# A nanobody interface with a DUF2785 domain-containing protein

The target is a DUF2785 domain-containing protein from Bacillales, and the sequence shown may represent a single domain. Its binding site is a largely helical surface with some adjoining loop residues.

Target sequence: MGTSKRKLSSDIKKILKQKPITQLNETAPELSKKILNPNHLSSSFDTEDTINESIKIITKHFITISSNGFKGKTKKELASDSITQQEFIEMILDQIENQAYINSEILEKSLKIVMCKFLEIEEFDVYSFAHHLFYEIIYQVLLGDLNDNIKDVFEDFNYDLIKKMVKNLTDQIMNDSVYEKVNLFIDRKLYLKDVLIHISKQTSNASFGEF

Starting nanobody (VHH): QVQLVESGGGLVQPGGSLRLSCAASGFSSSSFDFYPMGWFRQAPGQGLEAVAAISSSSGNTYYADSVKGRFTISRDNSKNTLYLQMNSLRAEDTAVYYCAAFLGPYATSASFFRYWGQGTLVTVSS

A model of the two together, with the target as the first chain:
Amino acid sequence: MGTSKRKLSSDIKKILKQKPITQLNETAPELSKKILNPNHLSSSFDTEDTINESIKIITKHFITISSNGFKGKTKKELASDSITQQEFIEMILDQIENQAYINSEILEKSLKIVMCKFLEIEEFDVYSFAHHLFYEIIYQVLLGDLNDNIKDVFEDFNYDLIKKMVKNLTDQIMNDSVYEKVNLFIDRKLYLKDVLIHISKQTSNASFGEF
Amino acid sequence: QVQLVESGGGLVQPGGSLRLSCAASGFSSSSFDFYPMGWFRQAPGQGLEAVAAISSSSGNTYYADSVKGRFTISRDNSKNTLYLQMNSLRAEDTAVYYCAAFLGPYATSASFFRYWGQGTLVTVSS
């Protein structure tokens, strides 16, 4: 059972208030551990089957676009054509929804963001895509739970600063040992649950960086 | 085709400084900004060692313990260039230094880096 949304928000604010703004980085591990508990992560990542089917379908389309293009455009042409790019991404999401159902809004948003990034990347690599997907989901979870709560406690933070702080936080949590576990998950040698538990353990490395 | 080319190596006395550069080419439009970058080194008869890494946002850096406080990694995304400022050089810093790029969001281990330069030699000697 996860913590209720109101309870989690209250707990986050209590932790933020433990230190003055000049020592905010000292709260980062406890904040991250509270937010990135395995149950909250499980709901954000949807199911193992949905993640696996999403990655499989996306991989097929990104390999196909490299040789066949999409609607008469090459991959490079799509990167600069926002309308056709959106059509490509939505076609993929529709196919995923027909086969696996996406119940997590964070997962759907993260898939869109990472697919957009990979239209600009020279080659498609399923492990690199998975690394970015897991990173983006963690970033979106942390941002979603921290943005309003930080602003409520400290008046001088704006959204752009908070995004930078949360990105630095995510960079510290999503380290090499996490990507090793993601690779094992992609290779069918580790369950999604075990990757998410490992991510939760990495919260001891958390820091907002310099802000 | 993606290429990374290192420069700035050479012979320097202990306590001296060098600045390494890594020019990146063959990336589409703004895609250089997307790649975390790193410096690795290999001393004669030794394995490859991670020296420093920098995130795509330039907000997060890693340094090997042996270089903390002496080396500074930075990037100029407008020039598609990665830098390593090396101060207070020691004989044990003698190595071939490699620039590398990662396709994922952040890493420090060489096994994750996809694109590699050919290296530049740094010799620290009296």

Residues are numbered sequentially along each chain, not by an antibody scheme. All structures and binding outcomes are computed rather than measured, with designs compared by a model's score for the interface.

The starting design engages the target through all three complementarity-determining regions (CDRs). In CDR1, F34 rests against target K117, I121 and H132, while N60 in CDR2 meets target D171 and Q172. In CDR3, P105 and F112 lie against target H131, Y179 and nearby residues, T108 and S109 hydrogen-bond to target D176, and R114 forms a salt bridge with target E123. This design is the initial lead, and each variant is made from and compared with the current lead.

## Loops facing the target helices

G26→R + N60→Y is predicted to destabilize the complex greatly. In the lead, G26 of CDR1 has no persistent target contact, whereas N60 lies against target D171 and hydrogen-bonds to Q172. The variant cannot be placed reliably on the target. Tyrosine may be too large for a polar site that accommodates a compact amide, although its effect cannot be separated from that of the arginine.

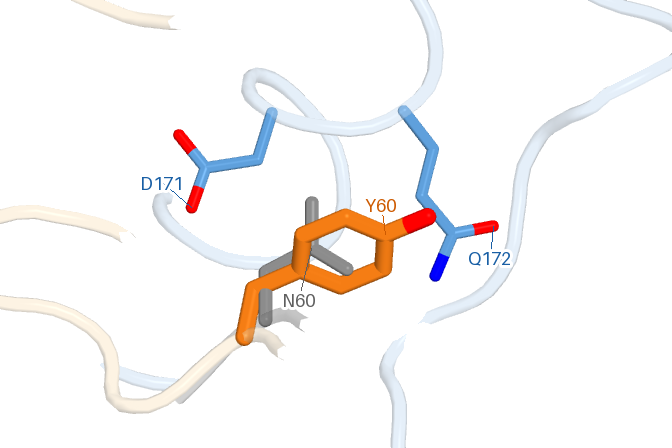
Binder N60→Y beside target D171 and Q172, with the old side chain in gray, the new one in orange and target residues in blue. The close-ups each come from a single predicted structure, whose polar contacts are dashed; the text goes by what most predictions agree on, which may be fewer bonds.

The CDR3 variant A107→N is predicted to bind much more weakly. The original alanine only grazes target D176, and with asparagine no dependable binding geometry emerges. The position may lack room for a larger polar group so close to the hydrogen bonds made by binder T108 and S109.

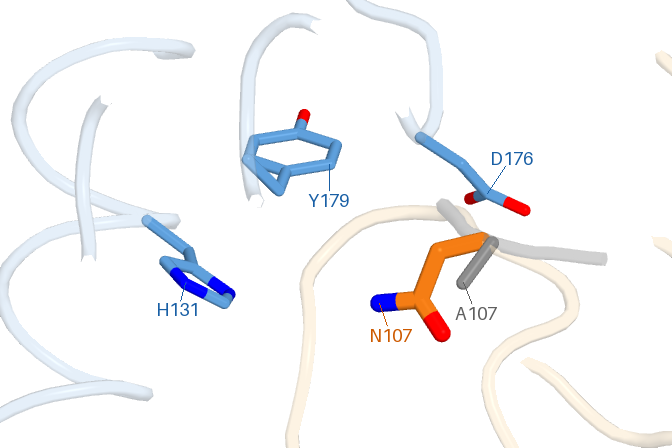
Binder A107→N with target H131, D176 and Y179.

G104→N + P105→Y, also in CDR3, is far inferior by the score. Binder G104 lightly touches target S128 and H132, while P105 nestles among target H131, H132, Y135 and Y179. The variant's placement is uncertain. Proline restrains the backbone and offers a compact surface to aromatic rings, so its replacement is a plausible cause, but either mutation could contribute.

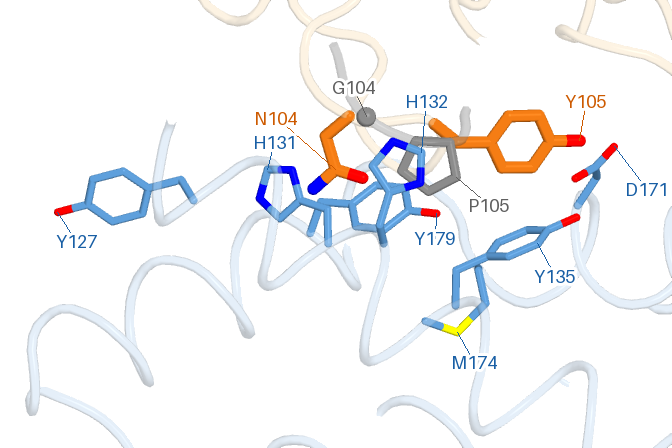
Binder G104→N + P105→Y laid onto the earlier design's pose, near target H131, H132, Y135 and Y179.

## CDR1, CDR2 and their surroundings

F27→R + S28→Y in CDR1 leaves predicted binding essentially unchanged. Unlike F27, which has no lasting contact, R27 lies against target E122, but Y28 loses the serine's hydrogen bond to the target E120 backbone. Binder S31 now bonds to that backbone, F34 gains contact with target F118, and N60 hydrogen-bonds to target N168. The rearrangement brings no net advantage, and the starting design remains the lead.

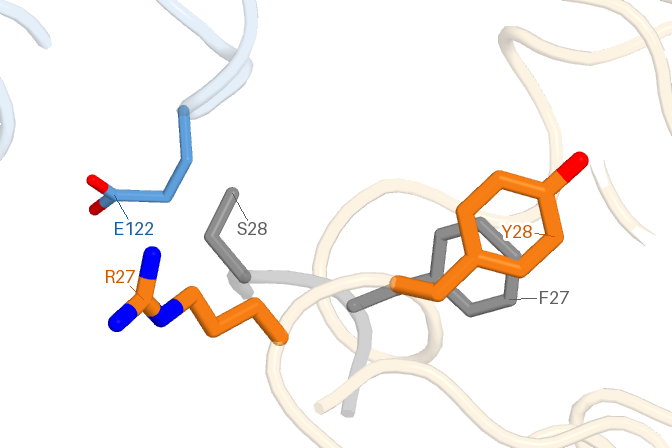
Binder F27→R + S28→Y near target E122, with the old binder laid onto the new pose.

With N60→Y + Y106→H, the complex is predicted to be much less stable. Both original residues, one in CDR2 and one in CDR3, rest against target D171, and the variant has no well-defined docking arrangement. Both variants containing Y60 fare poorly, which casts suspicion on that mutation, though neither isolates it.

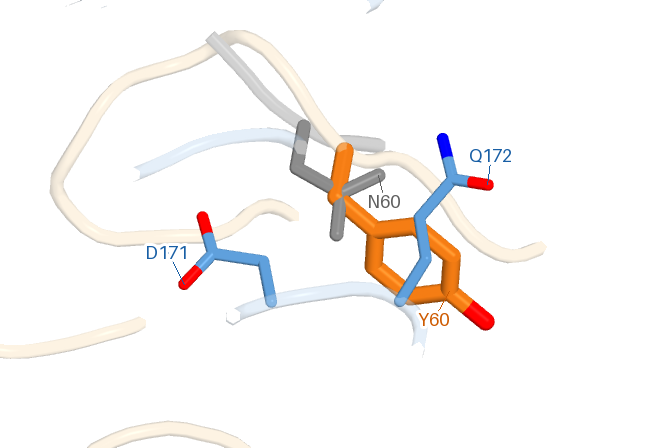
Binder N60→Y with target D171 and Q172.

S58→G in CDR2 is predicted to stabilize the complex and is carried forward in the new lead. Neither residue holds a steady contact with the target, although binder L103 gains packing against target S128. Glycine may let CDR2 turn with less strain, but the local contacts do not explain the improvement.

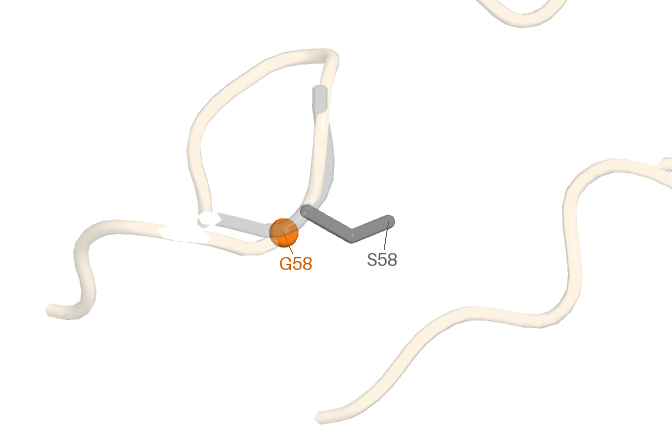
Binder S58→G, with no target residue close enough to be drawn.

## CDR3 near target H132

G104→V is predicted to weaken binding sharply. In the current lead, this glycine just brushes target H132, and the valine variant cannot be positioned with confidence. A side chain that branches next to the backbone may crowd the target's rings or distort the loop beside binder P105.

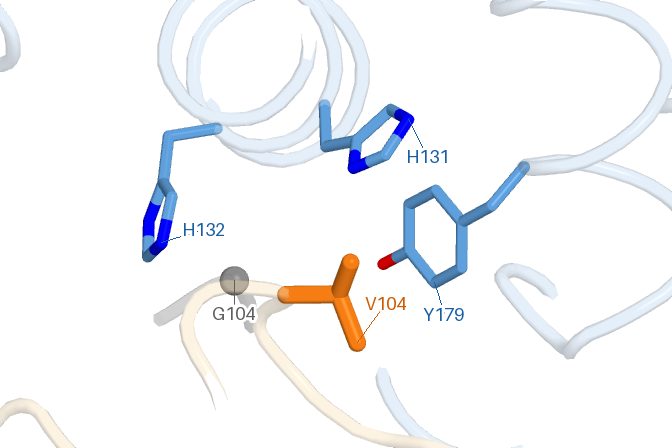
Binder G104→V with target H131, H132 and Y179.

By the score, S29→G + L103→P is inferior to the current lead. Position 29 in CDR1 has no consistent contact before or after. Binder P103 keeps the backbone hydrogen bond to target H132 but loses the leucine's packing against target I121 and S128. This suggests that leucine's nonpolar reach matters, although added flexibility in CDR1 could also play a part.

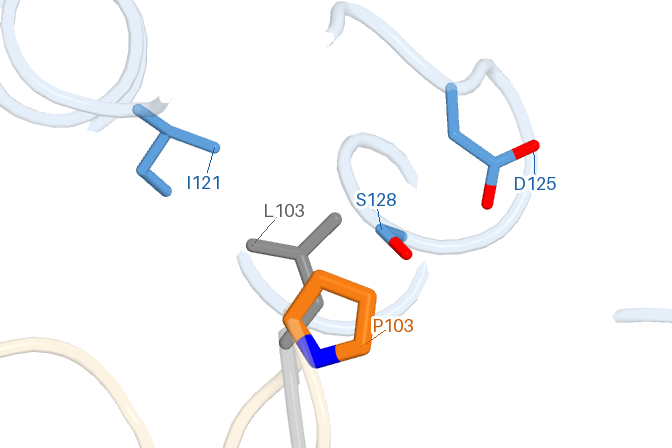
Binder L103→P with target I121, D125 and S128.

G59→Y + L103→S is predicted to destabilize the complex severely. Binder G59 in CDR2 makes only glancing contact with target N168, while L103 bridges target I121 and S128. No reliable bound structure results. Added bulk in CDR2 and lost hydrophobic surface in CDR3 are both possible causes.

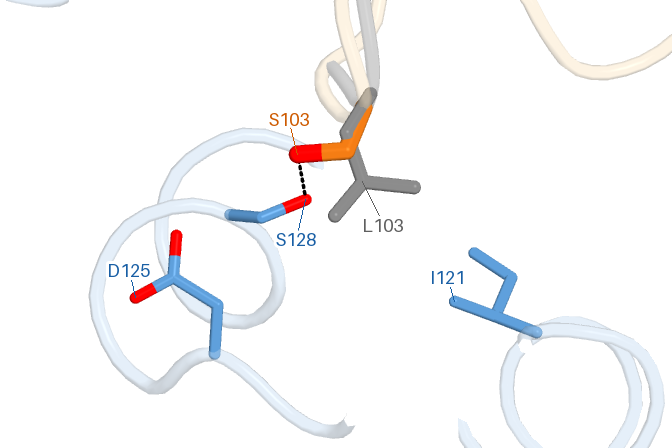
Binder L103→S with target I121, D125 and S128.

## Around target D171 and Y179

The CDR2 variant S55→R is predicted to bind far more weakly. The serine sits at the edge of contact with target D171, and the variant's orientation is unresolved. Although arginine could in principle pair with that aspartate, the result suggests that its long side chain does not fit here.

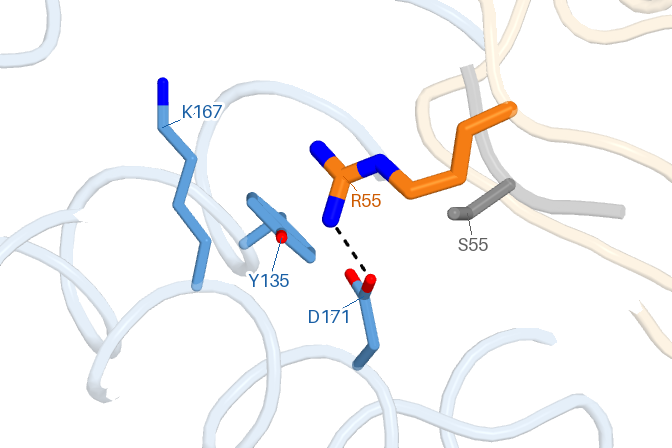
Binder S55→R with target Y135, K167 and D171.

S55→R + A110→P is markedly inferior by the score. Binder A110 in CDR3 has no sustained target contact, and the variant again lacks a trustworthy placement. Because the arginine alone causes a large predicted loss, the result shows only that proline does not rescue it.

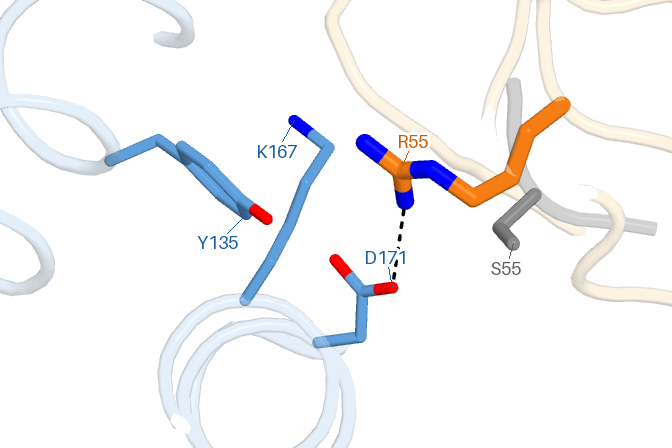
Binder S55→R near target Y135, K167 and D171.

For F112→N in CDR3, the prediction is much weaker binding. The phenylalanine lies against target H131, D176 and Y179, and without it the model finds no convincing complex. A small polar amide probably cannot replace the ring's broad packing surface. The current lead still carries only S58→G.

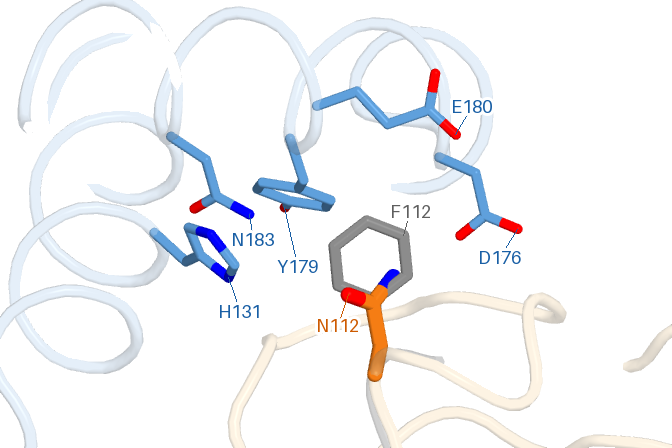
Binder F112→N with target H131, D176, Y179, E180 and N183.

## Around target I121 and H131

Y35→F in CDR1 is predicted to destabilize the complex. The tyrosine scarcely reaches target I121, whereas phenylalanine packs against it, so the contacts do not explain the loss. The hydroxyl may help support the binder's own loop structure.

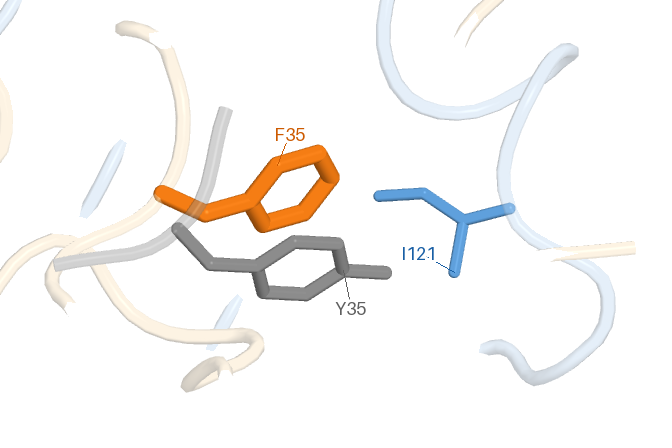
Binder Y35→F beside target I121.

The CDR3 variant F102→A + G104→S is predicted to bind much more tightly and becomes the lead. Binder A102 gives up the phenylalanine's marginal contact with target H131. S104 hydrogen-bonds to and packs against that histidine, whereas glycine only skimmed target H132. Binder F34 and Y35 gain packing against target F118 and I121, respectively, while L103 loses its contact with I121. Serine may be small enough to fit where valine and perhaps asparagine do not, while adding a polar partner for H131. Removing the phenylalanine ring may also let the loop settle, so neither mutation can take sole credit.

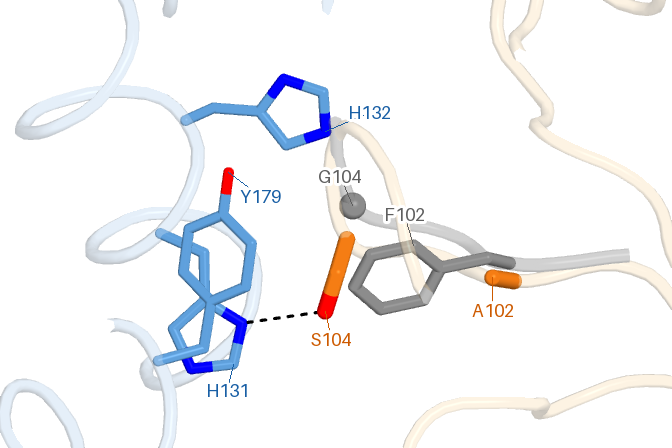
Binder F102→A + G104→S with target H131, H132 and Y179.

P105→S + S109→H is far inferior to this lead by the score. Binder S105 keeps contact with target Y135 and hydrogen-bonds to H132, but loses the proline's packing against H131, H132 and Y179. Binder H109 retains the backbone hydrogen bond to target D176, while Y35 loses its packing against target I121. Lost proline packing is the likelier explanation, consistent with the variant containing Y105, although neither changes this position alone.

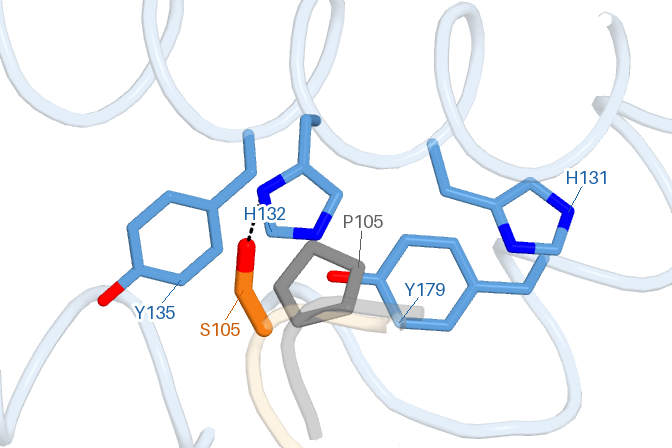
Binder P105→S with target H131, H132, Y135 and Y179.

## The whole interface

The best design carries S58→G + F102→A + G104→S. It is predicted to bind much more tightly than the starting nanobody, and its interface is modelled with confidence.

Final sequence: QVQLVESGGGLVQPGGSLRLSCAASGFSSSSFDFYPMGWFRQAPGQGLEAVAAISSSGGNTYYADSVKGRFTISRDNSKNTLYLQMNSLRAEDTAVYYCAAALSPYATSASFFRYWGQGTLVTVSS

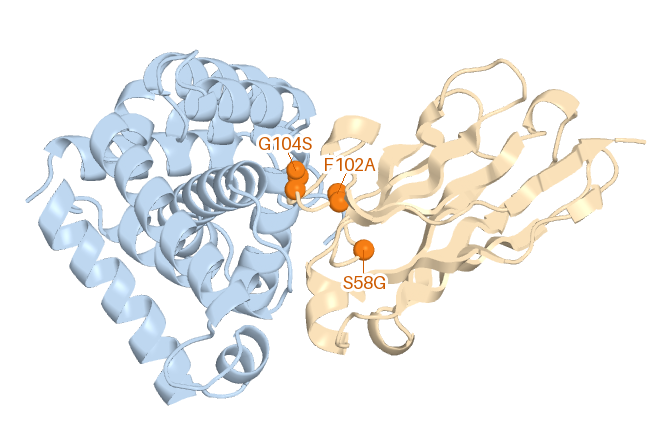
The final complex, with the target in pale blue, the binder in pale orange and side chains that differ from the start as orange spheres.

The predictions favor a CDR3 that fits closely against target H131, H132, Y135 and Y179. On the binder, this means a compact proline at 105, an aromatic ring at 112, a hydrophobic leucine at 103, and a small polar serine at 104 paired with alanine at 102. Polar groups meet the surrounding acidic residues: binder T108 and S109 engage target D176, R114 and Y115 engage target E123, and N60 bonds to target D171 and its neighbor Q172. In CDR1, aromatic F34 and Y35 cover target I121, with tyrosine preferred to phenylalanine at 35. Glycine is favored over serine at binder position 58, despite making no steady contact.

The predictions argue against arginine at binder position 55, valine at 104 and asparagine at 107 or 112. Less directly, they disfavor tyrosine at 60 and replacement of L103 or P105. A residue that only lightly touches this target should not be assumed to have room for a bulkier side chain.